Target, an NlpC/P60 domain-containing protein from Pseudomonadaceae: MKKLLASFLLGGSLLLGVNVDAAASYRIYLQKDITPSTTQAVVDRAMSALGTPYRWGGSTLGKGFDCSGLVKYAFGDVDDLDLPRTSRELSRFDGPKVSRSKLKPGDLLFFKIRGRSVDHVAIYVGEGRFIHAPRRGAKVRIDRLSNRYWQKHFQLARRVVPAETQLAAK

Starting minibinder, 69 residues: MTLEEFEDKIWDFLEKNGFDPEKPSKELYEALQDQEFIDDLKKYFGDDFEGAKDYMIYMVDADYFNRNQ

The predicted pose of the binder on its target:
């Protein structure tokens, strides 16, 4: 049952501070019938980790994250998706490569910081932004693909949530 | 060398030169403009010099100049 009942209608009975703007906010609150997609849930979990310290080998809010540990955490509630633990293995995981012009939130971005192969991974969150655990001494944060350093080190992107699963999840 | 070993080497160099790797500073930015510091960086990192310089510039840019963005 949508909560459109007039339980908020009587200002005096709705506690202090009720006004016309509150009634409009109440209506918006009751009419949120959009169910988050699988990719929205991934992005939301990743965003909840903002400010968490970098920890080599970490994959939890309490202990901290390395780059691929944040990915494992963010995707942890996605059914039937068992992502490998390392950025290198993730870069070869099943799923289409995605061109930079077609990125969508939830896509994985892969970088080569130092080694001969991929050694860093991040989660695209839209509008040219990505969230990651960037390095020792830093915290989970948002950076931009327009940044010269990240442009230089970018290698590829992958979409690991299958298109069929995304459609079915709606 | 792995990314972890590279970062350890970065850490060691910064500490030896009086910088806190966890708190990139304006002083580190200024050192990166100083030829004597750059020459020390080249000597310490050898073939890895360009990668090390690039990494330190990123540290300062992301964690000092843009840390509130």
């Amino acid at each position: 049952m949508k909560k459109l009942l007039a339980s908020f209608l009587l200002g005096g009975s709705l506690l202090l501070g009720v006004n016309v703007d509150a009634a409009a906010s109440y209506r918006i609150y009751l009419q949120k019938d959009i169910t988050p997609s699988t990719t929205q849930a991934v992005v939301d979990r990743a965003m909840s980790a903002l400010g968490t310290p970098y920890r080599w080998g970490g994959s939890t809010l309490g202990k901290g994250f390395d780059c691929s540990g944040l990915v494992k955490y963010a995707f942890g509630d996605v059914d039937d998706l068992d992502l490998p633990r390392t950025s290198r293995e993730l870069s070869r995981f099943d799923g289409p490569k995605v061109s930079r012009s077609k990125l969508k939130p939830g896509d994985l971005l892969f970088f080569k910081i130092r080694g001969r192969s991929v050694d860093h991974v991040a989660i695209y969150v839209g509008e040219g932004r990505f969230i990651h655990a960037p390095r020792r001494g830093a915290k989970v944060r948002i950076d931009r693909l327009s940044n010269r350093y990240w442009q230089k080190h970018f290698q590829l992107a992958r979409r690991v949530v299958p298109a069929e699963t995304q459609l079915a999840a709606k | 060398m792995t990314l972890e070993e590279f970062e350890d080497k970065i850490w060691d160099f910064l500490e030896k030169n009086g910088f806190d790797p966890e708190k990139p500073s304006k002083e580190l930015y200024e050192a990166l403009q100083d030829q004597e510091f750059i020459d020390d960086l080249k000597k310490y990192f050898g073939d890895d010099f360009e990668g090390a310089k690039d990494y330190m510039i990123y540290m300062v840019d992301a964690d000092y100049f843009n840390r509130n963005q």

The site consists largely of loops and is rich in arginine and aromatic residues. Binder helix 1 lies against target Trp56, Ile113, Arg114, Asp119 and Arg136. Binder helix 4 meets target Tyr149 and Trp150, along with the polar side chains of Arg135, Arg141, Asp143, Lys152 and His153.

All structures and binding outcomes described here come from a prediction model, and none is measured. Each mutant carries swaps in the binder and is compared with the reference, the best design so far, which is initially the starting design.

## Mutant 1: P21R and Y58F

Binder Pro21, in a loop, grazes target Arg135. Binder Tyr58, in helix 4, hydrogen-bonds to target Arg141 and Asp143 and rests against Tyr149 and Trp150. The pair of swaps is predicted to be deleterious and is dropped. The mutant cannot be placed reliably on the target. Removing the hydroxyl or bringing positive charge near an arginine could each contribute.

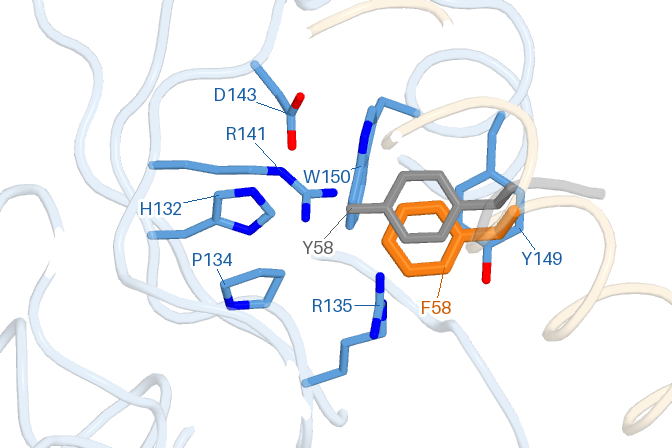
Y58F near target Arg141, Asp143, Tyr149 and Trp150, with the old side chain gray, the new one orange and target residues blue. Each close-up shows one of several predicted models, with close polar atoms joined by dashes; the discussion ignores those that don't recur across predictions.

## Mutant 2: L3K and E4Y

In binder helix 1, Leu3 sits against target Ile113 and Asp119, and binder Glu4 against target Trp56. The predicted effect is roughly neutral, so the reference stands. Both new residues keep those contacts, and binder Lys3 adds hydrogen bonds to target His120 and the Asp119 backbone. Lysine's long carbon chain may stand in for leucine, but the added bonds bring no clear advantage.

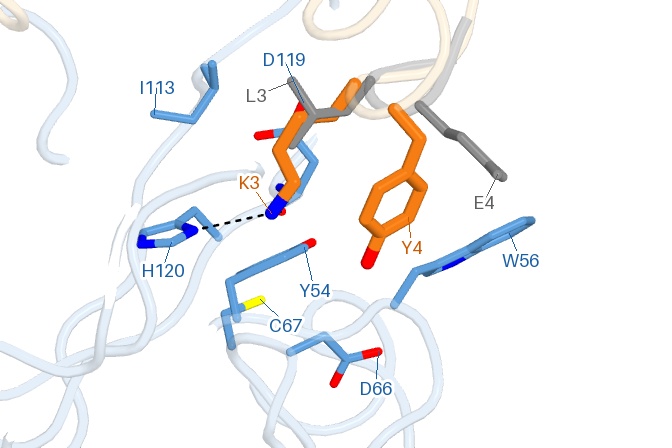
L3K and E4Y with target Trp56, Ile113, Asp119 and His120.

## Mutant 3: D63W

Binder Asp63, in helix 4, forms salt bridges with target Arg135 and Arg141. Tryptophan here is predicted to be deleterious and is not kept. No dependable binding geometry emerges. The swap removes a charge, but the difficulty may instead lie in fitting a bulky ring beside the arginines.

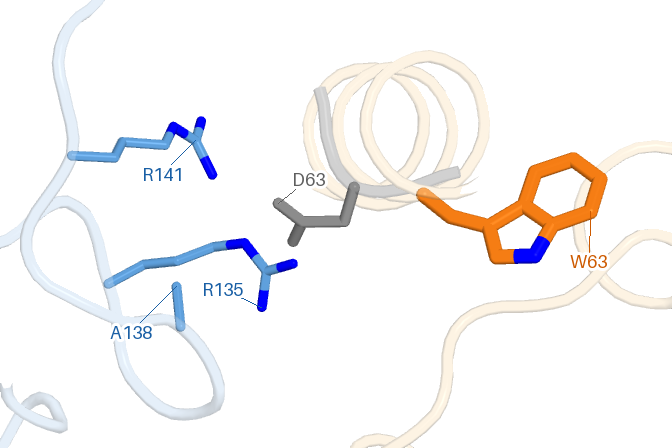
D63W beside target Arg135 and Arg141.

## Mutant 4: F6W

Binder Phe6, in helix 1, lies against target Arg114. Enlarging the ring is predicted to be about neutral, and the reference keeps phenylalanine. Binder Trp6 holds the same contact, while binder Tyr58 gains a hydrogen bond to target Trp150. Either aromatic face probably offers the arginine a suitable surface.

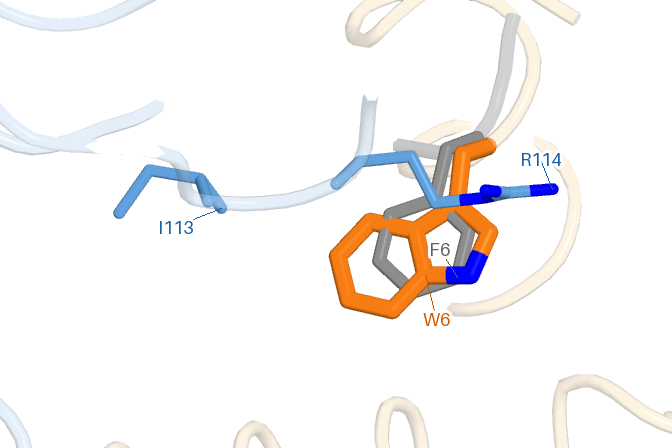
F6W with target Ile113 and Arg114.

## Mutant 5: L3F and P21D

Binder Leu3 contacts target Ile113 and Asp119, whereas binder Pro21 only brushes target Arg135. Together the swaps are predicted to be strongly deleterious, and both are discarded. The binder's placement becomes uncertain. A rigid ring may fit poorly at position 3, or losing proline may loosen the loop.

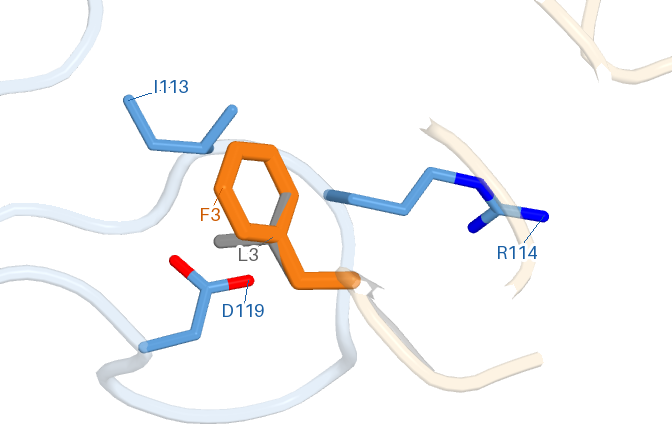
L3F laid onto the reference pose, near target Ile113, Arg114 and Asp119.

## Mutant 6: L3G and P24R

Binder Leu3, against target Ile113 and Asp119, changes along with binder Pro24, a loop residue at the edge of target Arg135. The prediction is strongly deleterious, leaving the reference unchanged. New contacts cannot be assigned with confidence. Glycine removes the packing side chain and may weaken helix 1, while the added arginine could repel the basic site.

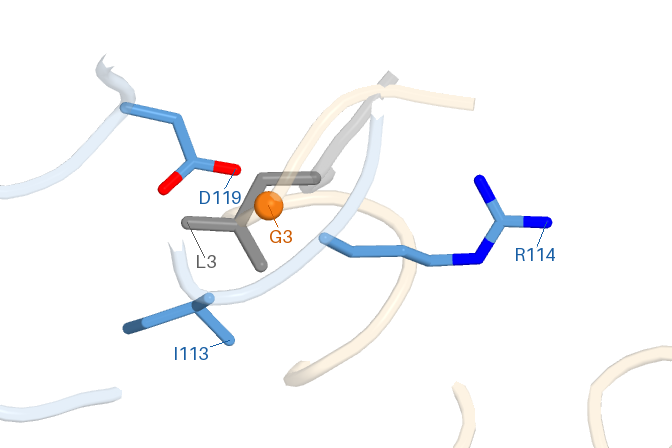
L3G with target Ile113, Arg114 and Asp119.

## Mutant 7: L3T and A62N

Binder Leu3 meets target Ile113 and Asp119, and binder Ala62, in helix 4, just reaches target Arg141. This combination is predicted to be deleterious and is set aside. The model settles on no reliable arrangement. Threonine is shorter than leucine and less suited to a helix, which may matter, although the asparagine could equally be responsible.

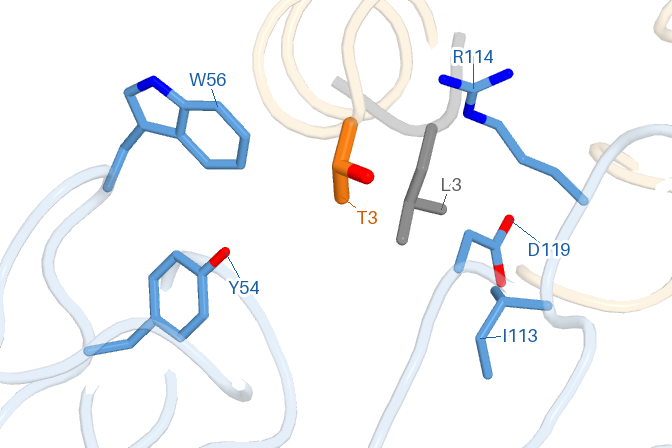
L3T among target Trp56, Ile113, Arg114 and Asp119.

## Mutant 8: E7G

Binder Glu7, in helix 1, makes only marginal contact with target Arg135 and Arg136. The swap is predicted to be strongly deleterious, so glutamate stays. The complex is poorly defined, and the faint original contacts do not explain so large an effect. Glycine may destabilize the helix or remove a longer-range attraction to the arginines.

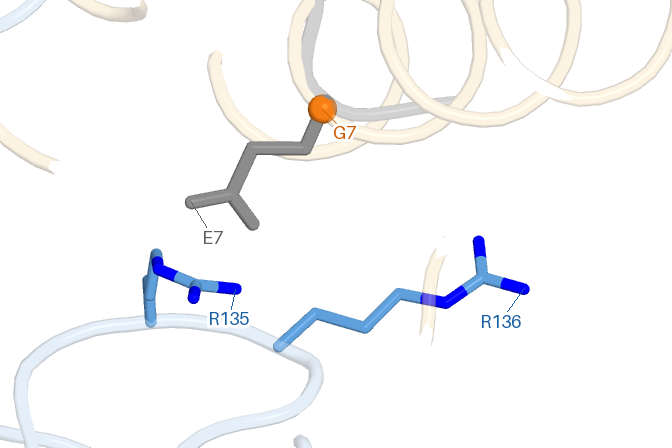
E7G laid onto the reference pose, beside target Arg135 and Arg136.

## Mutant 9: D8G

Binder Asp8, in helix 1, forms a salt bridge with target Arg136. Glycine at this position is predicted to be essentially neutral and is not adopted. Binder Gly8 hardly reaches the arginine, and binder Tyr58 gains a hydrogen bond to target Trp150. The bridge appears dispensable, perhaps because pairing the charges only just repays the cost of taking them out of water.

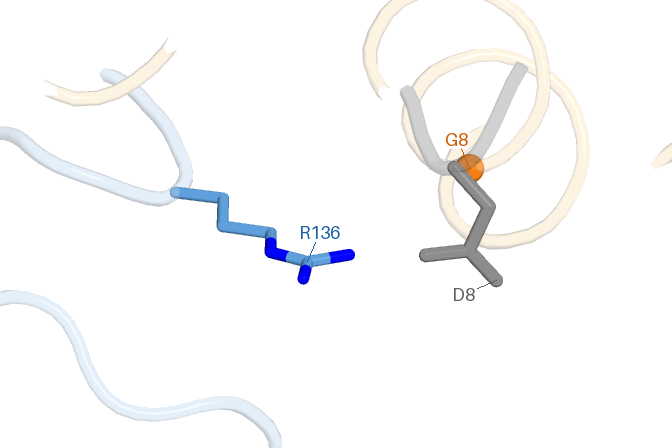
D8G beside target Arg136.

## Mutant 10: M1K and D54L

Binder Met1, ahead of helix 1, lightly touches target Arg114. Binder Asp54, in helix 4, forms a salt bridge with target Lys152 and a hydrogen bond with His153. A strongly deleterious effect is predicted, and neither swap is retained. The mutant has no trustworthy docked position. Leucine cannot make the aspartate's polar bonds, and both swaps make the binder less negative, which plausibly suits this basic site poorly.

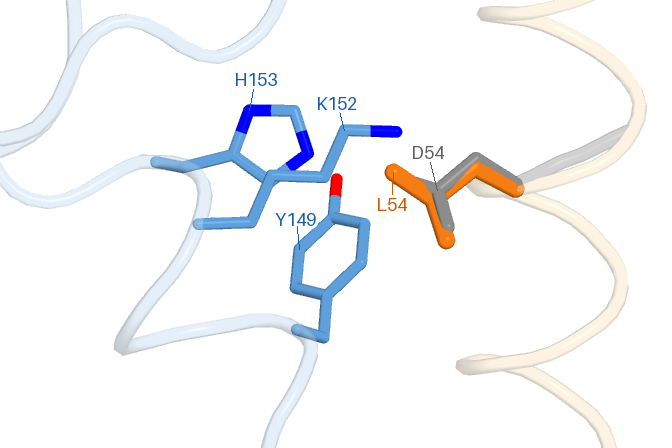
D54L laid onto the reference pose, with target Tyr149, Lys152 and His153.

## Mutant 11: D61E

Binder Asp61, in helix 4, has no persistent contact with the target. Lengthening it to glutamate is predicted to be beneficial, and this mutant becomes the reference. Binder Glu61 reaches target Tyr149, and the binder shifts. Its Glu7, Asp54 and Tyr58 gain contacts with target Arg136, Arg114 and Ile113, respectively. Binder Leu3 leaves target Ile113 and Asp119, and binder Asp48 loses its salt bridge to target Arg114. Since charge is unchanged, the gain probably comes from the extra reach or the accompanying repositioning.

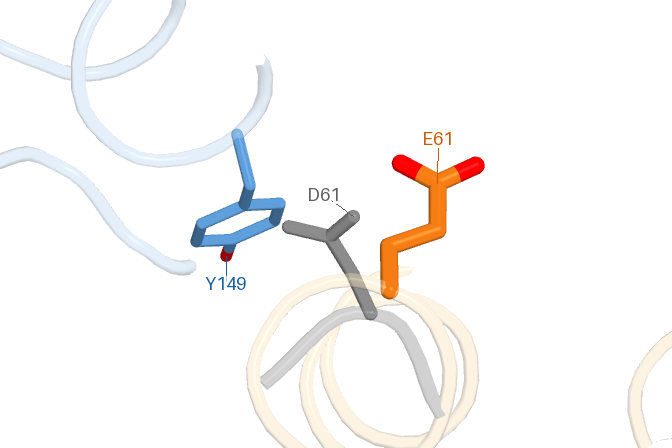
D61E beside target Tyr149, with the old binder laid onto the new pose.

## Mutant 12: M59Q

Binder Met59, in helix 4, rests against target Arg135. Glutamine is predicted to be strongly deleterious and is rejected. It still touches the arginine, but the binder moves. Binder Leu3 trades target Trp56 for Ile113, Arg114 and Asp119, and binder Glu7 and Asp54 lose their newly gained contacts. A polar amide may support the reference arrangement less well than a hydrophobic side chain of similar size.

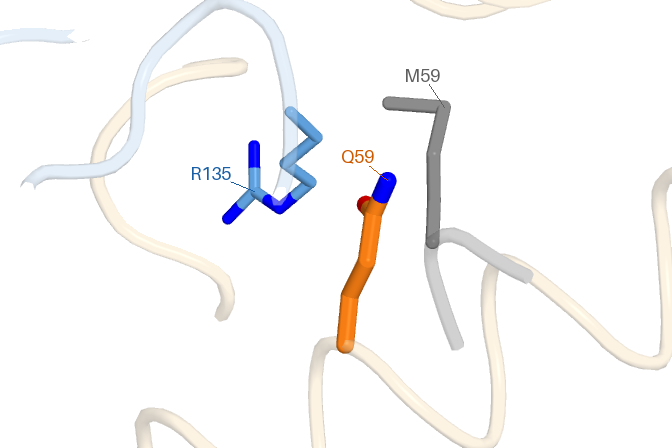
M59Q beside target Arg135.

## Mutant 13: L3M and A62E

In the reference, binder Leu3 lies against target Trp56. Binder Ala62 touches target Tyr149 and Trp150, and its backbone hydrogen-bonds to target Arg141. The swaps are predicted to be beneficial and join D61E in a new reference.

The binder shifts again, with its Met3 spanning target Trp56, Ile113 and Asp119. Binder Glu62 lies along target Arg141 and forms a salt bridge with it, although it also approaches the like-charged target Asp143. Hydrogen bonds appear from the backbone of binder Met1 to target Arg114, and from binder Glu7 to the backbone of target Arg136. Flexible packing and charge pairing may both help, but their contributions cannot be separated.

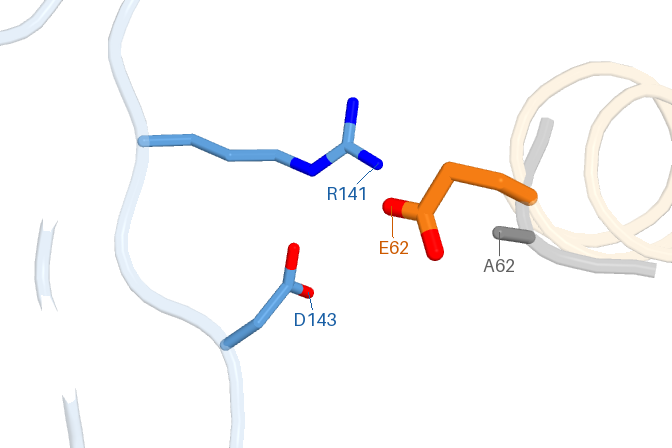
A62E with target Arg141 and Asp143, the old binder laid onto the new pose.

## Mutant 14: E4T and M59V

Binder Glu4 both contacts and hydrogen-bonds to target Trp56, while binder Met59 meets target Arg135. The model predicts a deleterious effect, so mutant 13 remains the reference. Both new residues touch the same partners, but the hydrogen bond is gone and binder Glu62 no longer lies along target Arg141. Threonine and valine are short and branch close to the backbone, so either may compromise reach or helix stability.

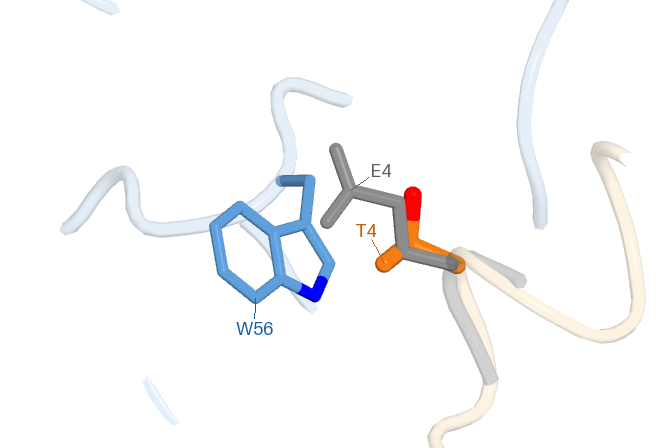
E4T beside target Trp56.

## Mutant 15: Y58E and E62A

Binder Tyr58 hydrogen-bonds to target Arg141, Asp143 and Trp150 and nestles against Tyr149 and Trp150. Binder Glu62 pairs with target Arg141. Replacing both is predicted to be strongly deleterious, and the reference holds. The binding mode is left unresolved. Alanine at position 62 is tolerated in earlier references, so suspicion falls mainly on binder Glu58, which offers less packing surface and could repel target Asp143, though the lost salt bridge may add to the cost.

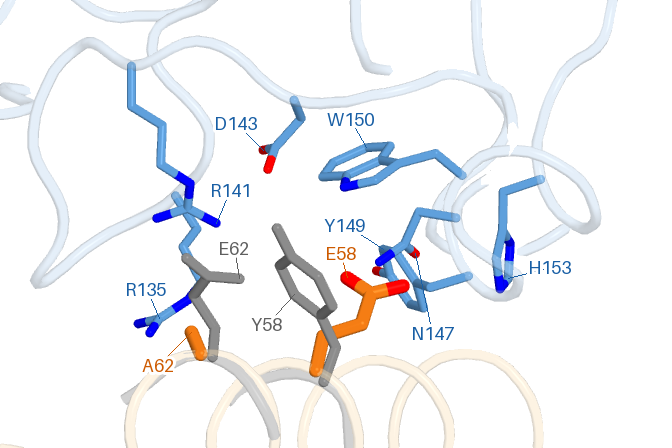
Y58E and E62A laid onto the reference pose, with target Arg141, Asp143, Tyr149 and Trp150.

## Mutant 16: Y58R and D63Q

Binder Tyr58 engages target Arg141, Asp143, Tyr149 and Trp150, and binder Asp63 forms a salt bridge with target Arg135. The net prediction is close to neutral, and the swaps are not carried forward. Binder Arg58 stays against target Tyr149 and Trp150, despite nearby positive charge from target Arg135 and Arg141. Binder Gln63 makes no lasting contact. Arginine's long chain and flat tip may replace much of the ring's packing, and binder Glu62 no longer sits close to target Asp143, possibly offsetting some losses.

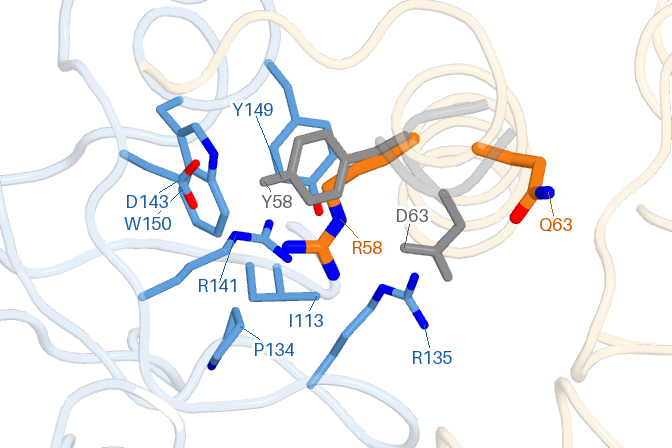
Y58R and D63Q among target Arg135, Arg141, Asp143, Tyr149 and Trp150.

## Mutant 17: F6V and D63F

Binder Phe6 supports target Arg114, and binder Asp63 pairs with target Arg135. These swaps are predicted to be strongly deleterious and are dropped. The model cannot seat the binder with any certainty. Valine may offer the arginine too little surface, and a ring at position 63 may fit poorly, as suggested for mutant 3.

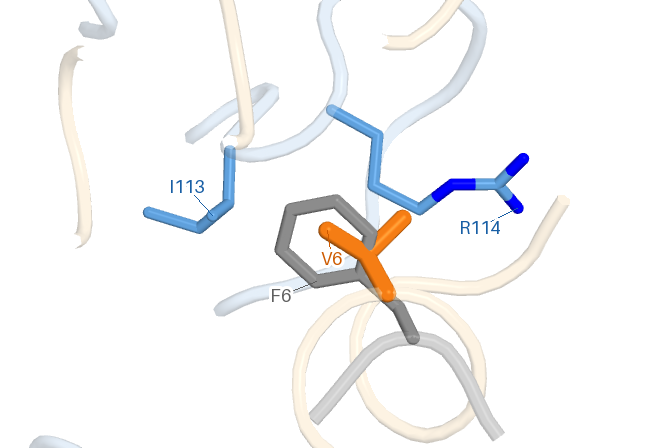
F6V laid onto the reference pose, with target Ile113 and Arg114.

## Mutant 18: E4K and D63Q

Binder Glu4 rests on and hydrogen-bonds to target Trp56, and binder Asp63 has its salt bridge to target Arg135. The combination is predicted to be beneficial and becomes the reference. Binder Lys4 remains against the tryptophan, while binder Gln63 has no stable partner. Binder Tyr58 loses its hydrogen bond to target Asp143, and binder Met59 and Glu62 lose packing against target Arg135 and Arg141, respectively. These losses do not explain the improvement. Attraction between the lysine's charge and the tryptophan ring is one possibility, but neither swap is tested alone.

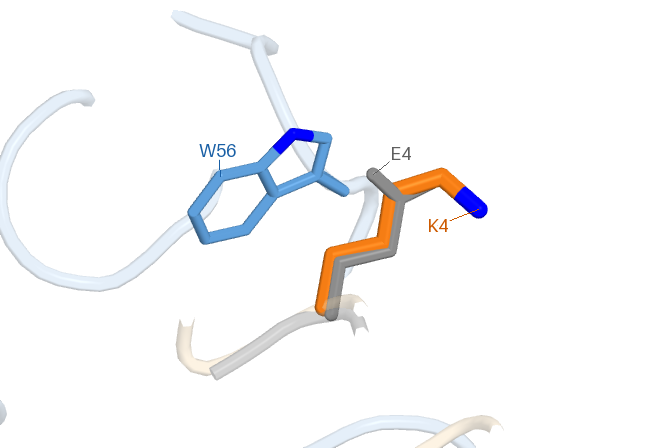
E4K beside target Trp56.

## Mutant 19: W11Q

Binder Trp11, in helix 1, lies against target Arg136. Its replacement is predicted to be strongly deleterious, and tryptophan is retained. Binder Gln11 hydrogen-bonds to the arginine, but binder Lys4 now sits near that same positive charge, and binder Glu7 loses its packing against target Arg135. A hydrogen bond is apparently a poor substitute for the broad aromatic face.

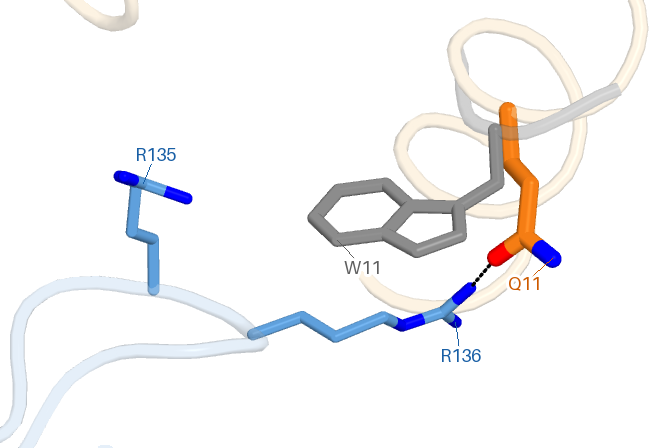
W11Q with target Arg135 and Arg136.

## The resulting design and the target's preferences

The best design overall is mutant 18: MTMKEFEDKIWDFLEKNGFDPEKPSKELYEALQDQEFIDDLKKYFGDDFEGAKDYMIYMVEEQYFNRNQ

It carries L3M, E4K, D61E, A62E and D63Q. Together these swaps are predicted to be strongly beneficial relative to the start, and the interface is modelled with confidence.

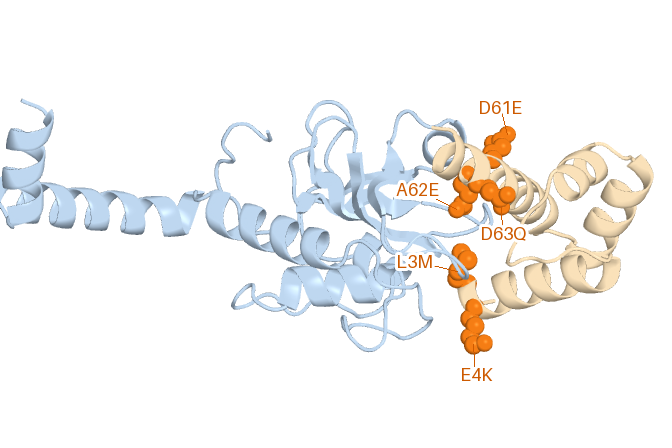
The whole final complex, with the target pale blue, the binder pale orange and side chains that differ from the start as orange spheres.

On binder helix 1, the predictions favor aromatic faces against the target's arginines: phenylalanine or tryptophan at position 6 for Arg114, and tryptophan at 11 for Arg136. They favor keeping binder Glu7 beside target Arg135 and Arg136, whereas binder Asp8 appears optional. Long, flexible side chains suit the patch around target Trp56, with methionine at binder position 3 and lysine at 4, although that evidence comes only from paired swaps.

On binder helix 4, they favor a large side chain with a flat, polar end at 58, tyrosine or possibly arginine, against target Tyr149 and Trp150. Methionine is preferred at 59, and glutamate over aspartate at 61. The best design also matches acids to the basic surface, pairing binder Asp54 with target Lys152 and His153, and binder Glu62 with target Arg135 and Arg141. With that glutamate present, binder position 63 can be an uncharged glutamine.

The predictions disfavor glycine at binder position 7, glutamine at 11 or 59, and a bulky ring at 63. Paired swaps also caution against short or aromatic residues at 3, leucine at 54 and glutamate at 58. At this site, an added hydrogen bond or a preserved salt bridge does not by itself mean better predicted binding.